# Reading an antibody interface with a TrmB family regulator

The starting design is an antibody Fv that sits on a largely helical surface of its target, a TrmB family transcriptional regulator from Eubacteriales. VH makes most of the contacts, with help from the third loop of VL.

Target: MKAQFITAEEVQDVLGVSRSKAYQIVQGMNRELKAQGFITISGKCPIAYFRKKFYGLEFDQNDRITPAPCSA

Starting design: VH: QVQLVQSGAEVKKPGASVKLSCKASGFTFTNYNISWVRQAPGQGLEWMGEIGPEYNIPNYAQKFQGRVTITADTSTSTAYMELSSLRSEDTAVYYCARNALYFDSSAPYGITFLLDSWGQGTLVTVSS VL: DIQMTQSPSSLSASVGDKVTITCHASQGIGGALAWYQQKPGKAPKPLIYAASNLESGVPSRFSGGGSGADYTLTISSLQPEDFATYYCQQNGKDPWTFGQGTKVEIK

Folding the sequences together gives this model.
């Protein structure tokens, strides 16, 4: 089954940011989606939307994020 | 208009604590992290930490871990910073600043951060 | 922590001069760099985000550049209101850290 959402904790790991920044990023993406009329879930974001914003990241065949090789 | 208004100057003795406030207006408080930055007299800027008000998630610079507590009250749109075990080298102007997240295709990974609005600063003097 | 080192620590210049300030990070920050201007007794004001993008209302004589660990702020023709202290700040890794500042004074 393909992952449909990315959590703030996964964003923290993928981007190498603090927990507070990861939640800030998820909040910002969900705010954009709400403005477009989509329903959002607190603390996570649709993975397809995350892919759209972070086009330099690699995804596996199930649309899962692979960790960035050169974080920090 | 975006505004951050800070509490008034404080004079403290070594070993005491201080709690400063930062009242926000002109923007949706829960949409931004609030950072605290200090500046000792004649010195540069030092980031202390921040709070994410929506989920009440703080993040502290390791230097201040254990002495600093940053909180937010969403009902009053106010952030707070408390620094304990004060010493003379904590004498500084303390600023709160709004941490804005920008989604910008020209930025690395399409995102960046900026302290885009600052409070007026609060002088804390620690003297024996 | 990522150390940010500015060069020079201070400089004296005349109105109309071109001024270049450099900022070196102790490791690469991927362009996650902001510049701030601070005048005495005032809070810092943002100038530049993401290394090279001017904040709204900032005059076009200000420009930023660089990548990796090395960044610059340039003022193409210094004006009287530009005499201030300038700080770089990395926001690529917590804790966010500032350069020590560069004071630009009247010659």
């Amino acid at each position: 089954m393909k992952a449909q959402f990315i959590t703030a904790e996964e964003v923290q790991d993928v981007l190498g940011v603090s927990r507070s920044k990861a939640y800030q990023i998820v909040q910002g993406m969900n705010r954009e989606l709400k403005a477009q009329g989509f329903i959002t879930i607190s603390g996570k974001c649709p993975i397809a939307y995350f892919r759209k914003k972070f086009y330099g990241l690699e995804f596996d065949q199930n649309d899962r994020i692979t960790p960035a090789p050169c974080s920090a | 208009q975006v505004q951050l208004v800070q509490s008034g100057a404080e004079v403290k003795k070594p070993g005491a604590s201080v709690k400063l406030s930062c009242k926000a207006s002109g923007f949706t408080f829960t949409n931004y992290n609030i950072s605290w930055v200090r500046q000792a007299p004649g010195q540069g800027l030092e980031w202390m930490g921040e709070i994410g008000p929506e989920y009440n998630i703080p993040n502290y610079a390791q230097k201040f871990q254990g002495r600093v507590t940053i909180t937010a009250d969403t009902s009053t749109s106010t952030a707070y910073m408390e620094l304990s075990s004060l010493r003379s080298e904590d004498t500084a102007v303390y600023y709160c600043a709004r941490n804005a997240l920008y989604f910008d295709s020209s930025a690395p990974y399409g995102i960046t951060f900026l302290l885009d609005s600052w409070g007026q600063g609060t002088l804390v003097t620690v003297s024996s | 922590d990522i150390q940010m080192t500015q060069s020079p620590s201070s400089l004296s210049a005349s109105v109309g001069d071109k001024v270049t300030i450099t900022c070196h990070a102790s490791q690469g920050i991927g362009g996650a760099l902001a510049w701030y201007q601070q005048k005495p007794g005032k809070a810092p004001k943002p100038l530049i985000y993401a290394a090279s993008n001017l904040e709204s209302g900032v005059p076009s004589r200000f420009s930023g550049g660089g990548s990796g660990a090395d960044y610059t702020l340039t003022i193409s023709s210094l004006q009287p209101e530009d005499f201030a202290t300038y700080y770089c700040q990395q926001n690529g890794k917590d804790p966010w850290t500032f350069g020590q500042g560069t004071k630009v004074e009247i010659k």

Numbering runs sequentially along each chain, without an antibody scheme. CDR-H1 reaches target Gln24, Gln27 and Arg31, while CDR-H2 covers the region from Ser18 to Tyr23. CDR-H3 lays hydrophobic side chains against target Ile25, Met29, Phe54 and Leu57. VH Glu50 and VL Asp94 both form salt bridges with target Lys21.

All structures and binding effects described here are computed, not measured.

## Trial 1

What happens when VH I57M and L101E are made together?

Prediction: The modelled interface deteriorates. VH Ile57 originally rests against target Arg19, Ser20 and Tyr23, and VH Leu101 against Gln24 and Ile25. A charge beside Ile25 may be costly, but the variant cannot be placed reliably, so its contacts are unknown.

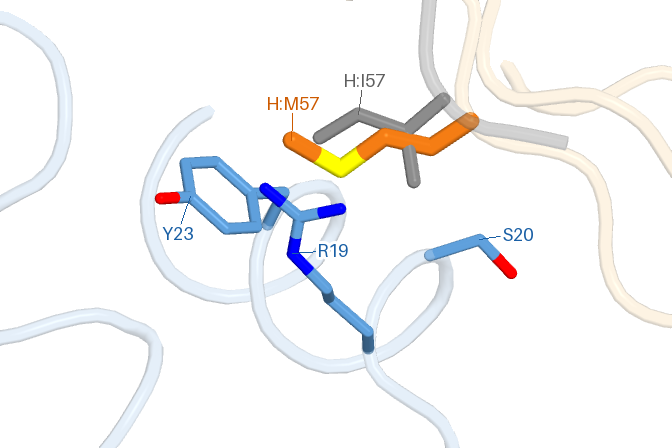
VH I57M is shown with the old side chain in gray, the new one in orange, and target Arg19, Ser20 and Tyr23 in blue. In every panel, a dashed line is a polar contact in that particular model; only those that persist from model to model count as bonds in the text.

## Trial 2

How does the design respond to VH E50W, Y55L and I57L?

Prediction: The calculation strongly disfavors the set. No dependable pose emerges. Tryptophan cannot reproduce the salt bridge from VH Glu50 to target Lys21, and leucine lacks the hydroxyl that VH Tyr55 offers target Ser42, so either loss could contribute.

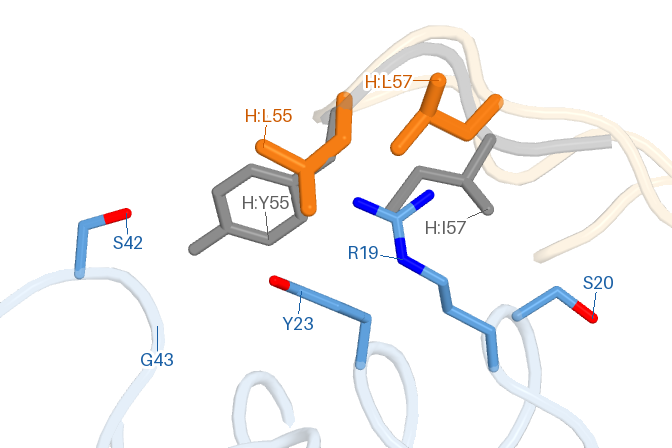
VH I57L and Y55L are overlaid on the earlier pose, near target Arg19, Tyr23 and Ser42.

## Trial 3

What do VH N31D and G110D do?

Prediction: They are predicted to be tolerated, with little change, and the starting design remains the current lead. VH Asp31 trades a hydrogen bond to target Arg31 for a salt bridge, and VH Asp110 lies against Lys53, which glycine only grazed. Attractive new contacts need not bring a net gain.

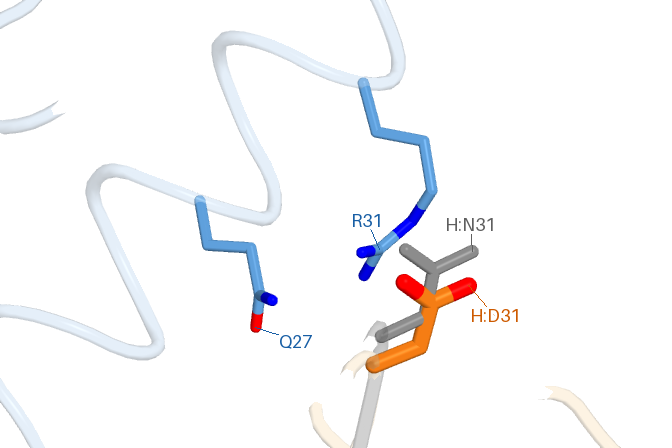
VH N31D appears beside target Gln27 and Arg31.

## Trial 4

What follows from VH E50S alone?

Prediction: Predicted binding is much weaker. VH Glu50 hydrogen-bonds to target Ser20 and pairs with Lys21, whereas the serine variant has no trustworthy pose. This isolated substitution suggests that the site depends on glutamate's charge, its reach, or both.

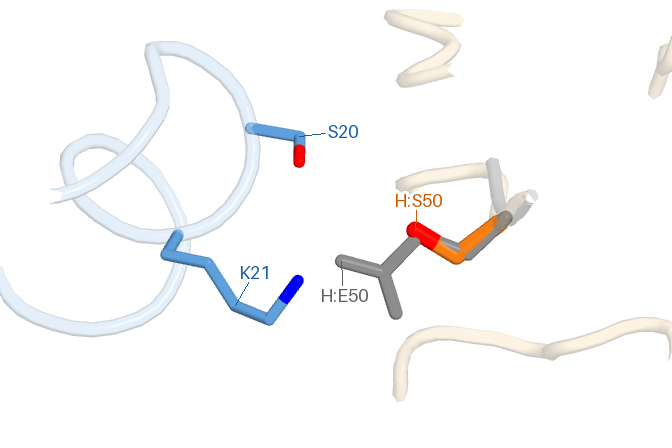
VH E50S is superimposed on the earlier pose with target Ser20 and Lys21.

## Trial 5

How does VH G52N fare?

Prediction: The modelled interface improves, making this the current lead. Glycine has no persistent contact, but VH Asn52 fits against target Ser20 and hydrogen-bonds to Gln27. Nearby, VH Asn33 gains a bond to the Ser20 backbone and VH Tyr55 meets Gln27. These gains apparently outweigh the lost bond from VH Glu50 to Ser20.

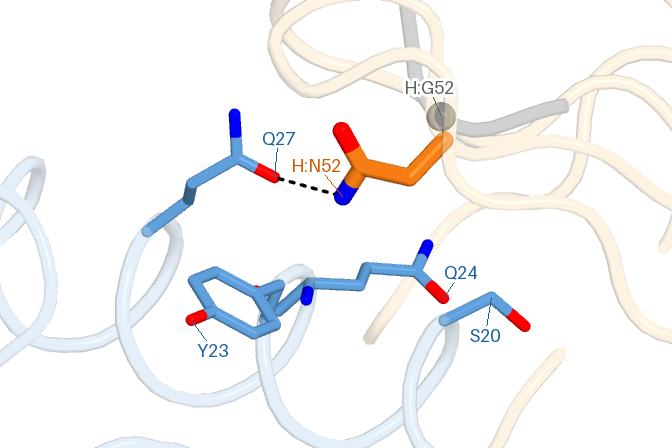
VH G52N is drawn among target Ser20, Tyr23, Gln24 and Gln27.

## Trial 6

What should we expect from VH N99F with VL D94E?

Prediction: The pair is predicted to be damaging. VH Phe99 preserves the backbone hydrogen bond to target Gln24. VL Glu94 engages Ser18 more fully, but lacks aspartate's salt bridge to Lys21. The longer acid may misplace its charge, though the bulky phenylalanine could also be responsible.

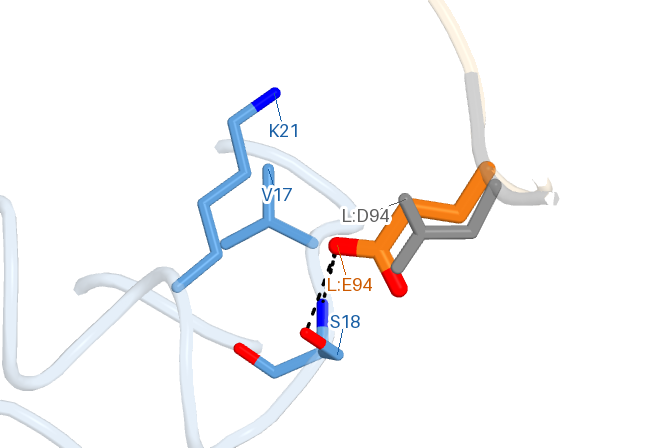
VL D94E is shown with target Val17, Ser18 and Lys21.

## Trial 7

Where do VH N31L, Y55F and F113V take the design?

Prediction: Predicted binding is weaker. VH Leu31 still touches target Arg31. VH Phe55 keeps Tyr23 but loses Gln27 and the Ser42 hydrogen bond, while the small VH Val113 gives up contact with Lys21, Gln24 and Ile25. The pose also shifts, making the cause hard to localize.

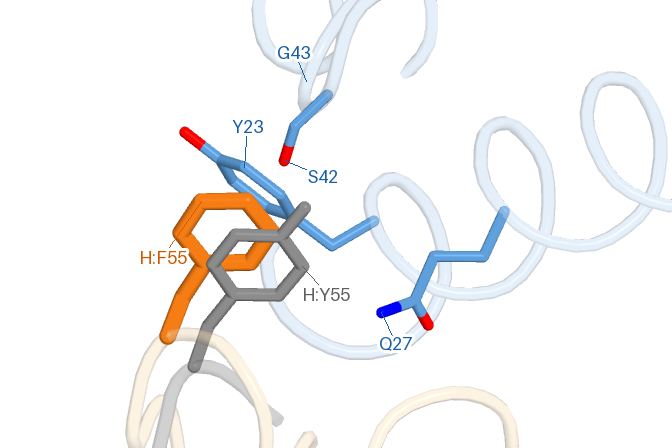
VH Y55F appears with target Tyr23, Gln27, Ser42 and Gly43.

## Trial 8

What comes of pairing VH N31D with Y109L?

Prediction: The calculation favors the pair, and both are carried forward. VH Asp31 adds a salt bridge to target Arg31, and VH Leu109 maintains packing against Phe54 with a smaller side chain. The charge pairing looks useful, but N31D brought no gain alongside G110D, so it cannot simply take the credit.

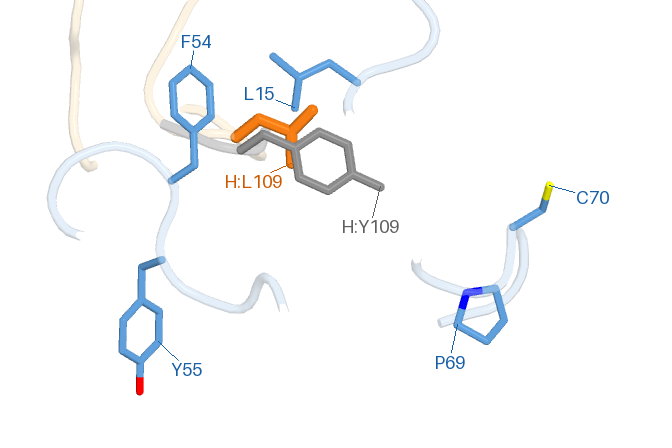
VH Y109L is drawn near target Leu15, Phe54 and Tyr55.

## Trial 9

What if VH N52L accompanies the reversion L109Y?

Prediction: The modelled interface deteriorates sharply. VH Leu52 touches target Tyr23 but cannot make asparagine's hydrogen bond to Gln27, and neighboring bonds to the Ser20 and Gly43 backbones disappear. VH Tyr109 only brushes Lys53 and Phe54. Both a broken polar network and looser packing are plausible causes.

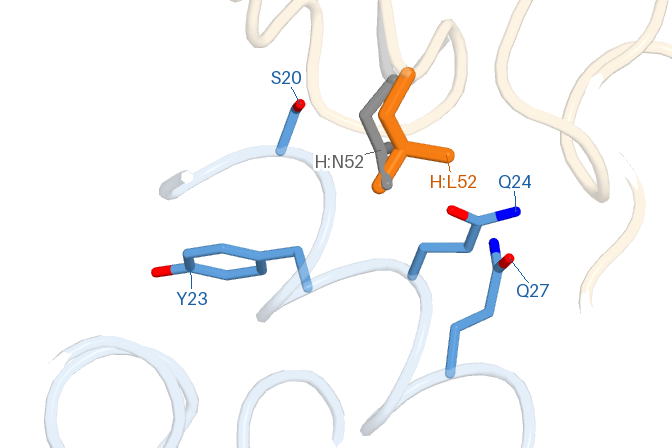
VH N52L is shown among target Ser20, Tyr23, Gln24 and Gln27.

## Trial 10

How do VH T30I, N59L and L101M work out?

Prediction: They are disfavored by the calculation. VH Ile30 retains the backbone bond to target Gln27, and VH Met101 still covers Gln24 and Ile25. VH Leu59 loses a hydrogen bond to Ser18, while VH Phe113 slips off Ile25. Several small losses may be adding up.

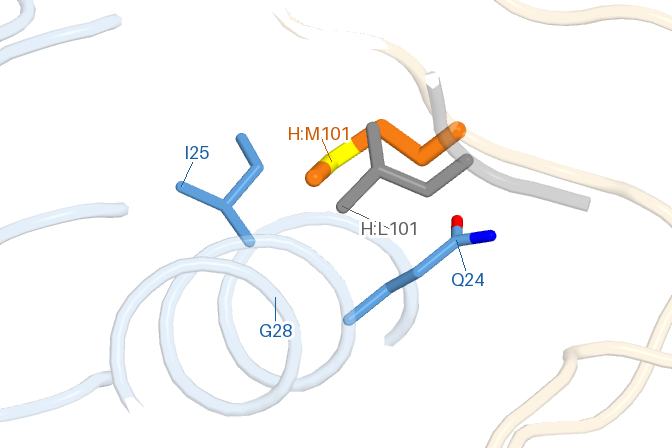
VH L101M appears beside target Gln24, Ile25 and Gly28.

## Trial 11

What is the effect of VH A107G with VL W96D?

Prediction: Predicted binding is stronger, and the variant becomes the current lead. VL Asp96 replaces tryptophan's packing against target Lys21 with a salt bridge, as VL Asp94 loses its own bridge to that lysine. VH Glu50 regains its bond to Ser20, and VH Asn59 loses its bond to Ser18. VH Gly107 scarcely reaches target Tyr55. The rearranged polar contacts may help, but neither substitution is tested alone.

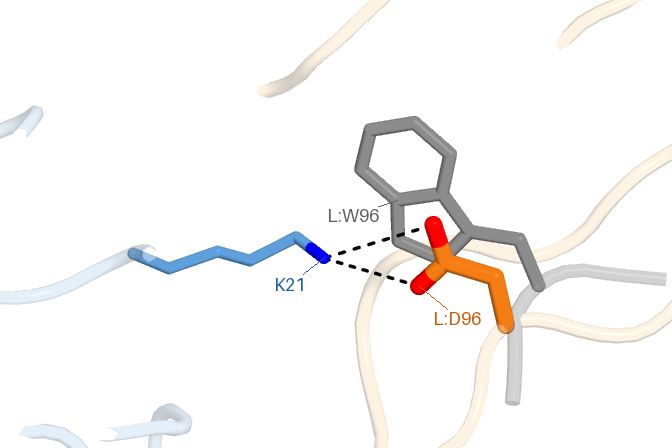
VL W96D is drawn with target Lys21.

## Trial 12

What happens with VH E54Y and I57E plus VL D94M?

Prediction: The combination is predicted to be severely damaging. VH Tyr54 and VL Met94 keep their respective contacts with target Gln27 and Ser18. VH Glu57 gains a salt bridge to Arg19 but leaves Ser20. Burying an acid in isoleucine's place may be costly, although the contacts do not explain so large a decline.

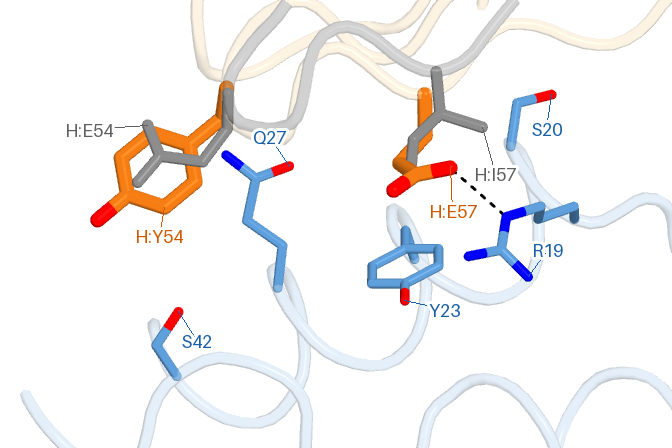
VH I57E and E54Y are shown near target Arg19, Ser20, Tyr23 and Gln27.

## Trial 13

How does the current lead respond to VH N99D and F103D?

Prediction: Predicted binding is essentially unchanged, and neither is kept. VH Asp99 adds a salt bridge to target Lys21. VH Asp103 gives up phenylalanine's broad packing and pairs with Lys53, but also approaches the like charge of target Glu32. Gains and losses may cancel.

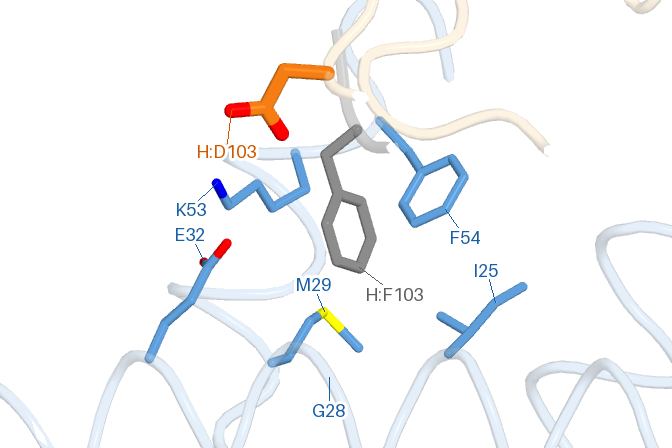
VH F103D appears among target Gly28, Met29, Glu32 and Lys53.

## Trial 14

What results from VH Y32E together with VL G30S and D96S?

Prediction: The set is predicted to be advantageous, and all three enter the current lead. Where tyrosine only skimmed target Gln24, VH Glu32 hydrogen-bonds to it and forms a salt bridge with Arg31. Neither VL serine makes a lasting contact, so the bridge from VL position 96 to Lys21 is dispensable here. The new glutamate is a plausible contributor, though its effect is not isolated.

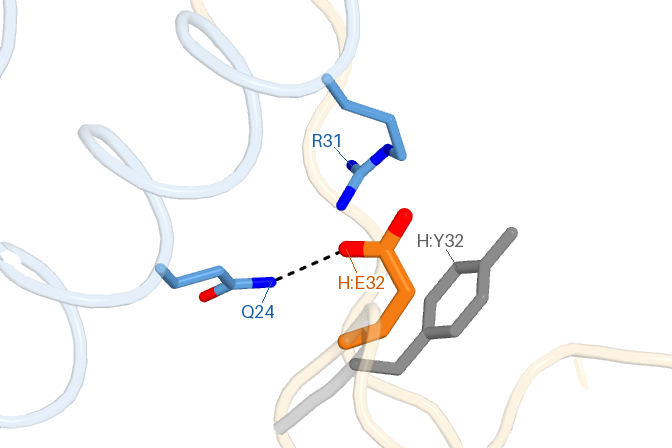
VH Y32E is drawn with target Gln24 and Arg31.

## Trial 15

What about the reversion VH E32Y combined with F103D?

Prediction: The calculation heavily disfavors this pair. VH Tyr32 surrenders the bonds to target Gln24 and Arg31, and VH Asp103 again exchanges packing for a position between target Lys53 and Glu32. F103D was tolerated alongside N99D, so the difference may reflect the lost VH glutamate, the absence of a compensating VH Asp99, or both.

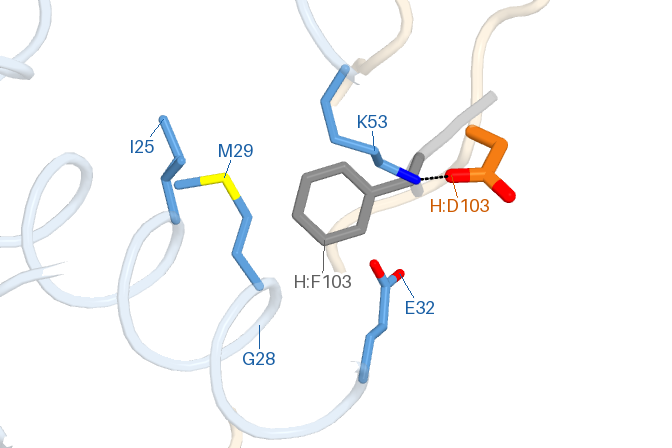
VH F103D is shown beside target Ile25, Met29, Glu32 and Lys53.

## Trial 16

How do VH L109E and F113M fare?

Prediction: The modelled interface deteriorates. VH Leu109 nestles against target Phe54 and Leu57, whereas glutamate hardly touches Phe54. VH Met113 keeps Lys21 and Ile25 but loses Gln24. A charged group probably suits the hydrophobic patch poorly, and methionine may cover the helix less well than a ring.

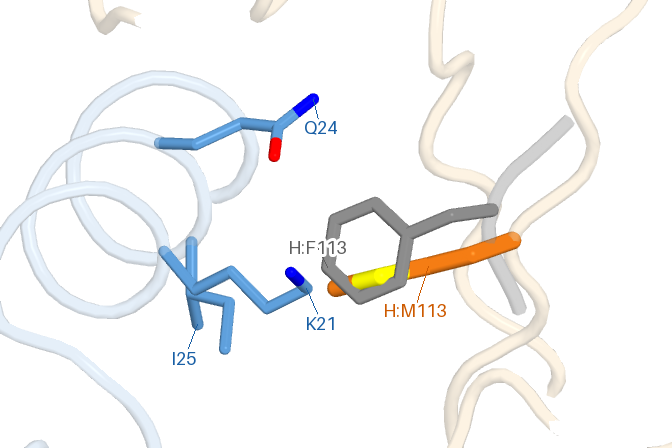
VH F113M appears with target Lys21, Gln24 and Ile25.

## Trial 17

What does VH A100M do by itself?

Prediction: It is predicted to be tolerated, without benefit, and is not adopted. Alanine and methionine both make only glancing contact with target Gln24, so the added length seems to find nothing useful. VH Leu109 loses its packing against Phe54 at no evident cost.

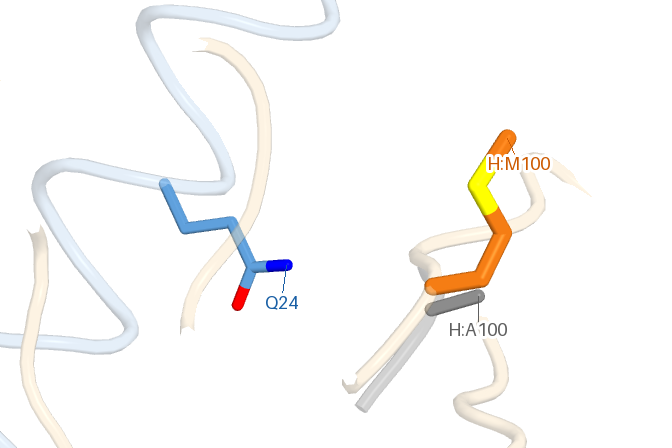
VH A100M is drawn next to target Gln24.

## Trial 18

What follows from VH Y55I, N59L and F113Y?

Prediction: Predicted binding is far weaker. VH Ile55 holds target Tyr23 but loses Gln27 and the hydrogen bonds to Ser42 and the Gly43 backbone. VH Leu59 stays against Ser18, while VH Tyr113 retains only Lys21. VH Thr30 and Asn33 also lose hydrogen bonds, suggesting that the disturbance spreads across the interface.

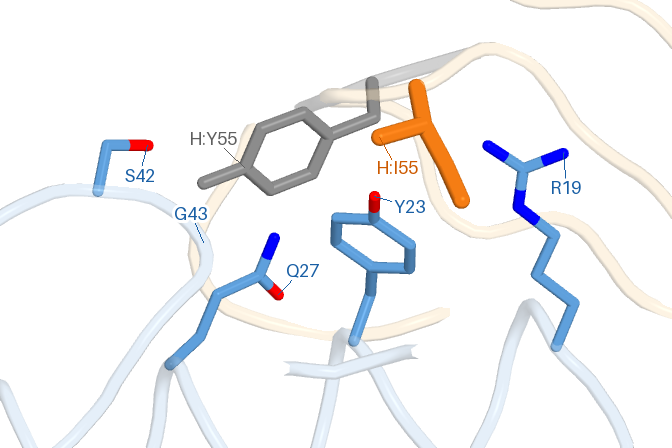
VH Y55I is shown near target Tyr23, Gln27, Ser42 and Gly43.

## The resulting design and what the target wants

The best design comes from trial 14, and its predicted binding is far stronger than that of the start. It carries VH N31D, Y32E, G52N, A107G and Y109L, with VL G30S and W96S.

Final design: VH: QVQLVQSGAEVKKPGASVKLSCKASGFTFTDENISWVRQAPGQGLEWMGEINPEYNIPNYAQKFQGRVTITADTSTSTAYMELSSLRSEDTAVYYCARNALYFDSSGPLGITFLLDSWGQGTLVTVSS VL: DIQMTQSPSSLSASVGDKVTITCHASQGISGALAWYQQKPGKAPKPLIYAASNLESGVPSRFSGGGSGADYTLTISSLQPEDFATYYCQQNGKDPSTFGQGTKVEIK

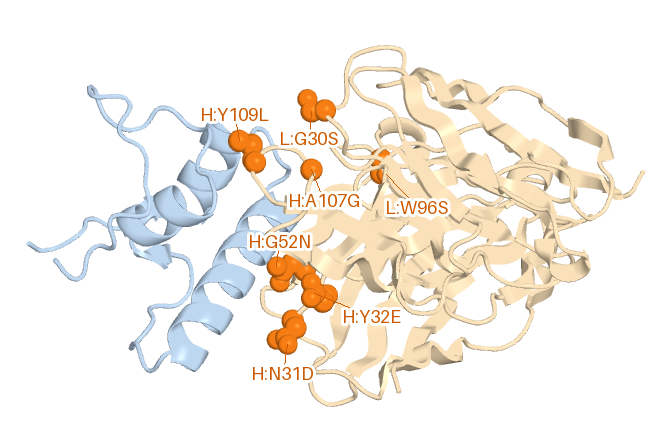
The whole complex shows the target in pale blue and the binder in pale orange, with orange spheres marking side chains that differ from the start.

The predictions favor acids facing the target's basic residues: VH Glu50 and VL Asp94 at Lys21, and VH Asp31 and Glu32 at Arg31. Between them, they favor compact amides, VH Asn33 and Asn52, bonding to target Ser20, Gln24 and Gln27. VH Glu50 and Asn52 have the clearest support, because single substitutions isolate them.

For packing, the favored design places VH Tyr55 against target Tyr23, with its hydroxyl available to the Ser42 loop, and VH Ile57 alongside. Hydrophobic VH Leu101, Phe103, Leu109, Ile111 and Phe113 cover the surface formed by target Ile25, Met29, Phe54 and Leu57.

The calculations argue against removing the acid at VH 50. On the less direct evidence of combined substitutions, they also discourage losing the amide at VH 52, replacing the rings at VH 55 and 113, or putting acids at VH 57, 101 and 109. A new salt bridge is best judged alongside the packing and hydrogen bonds it displaces.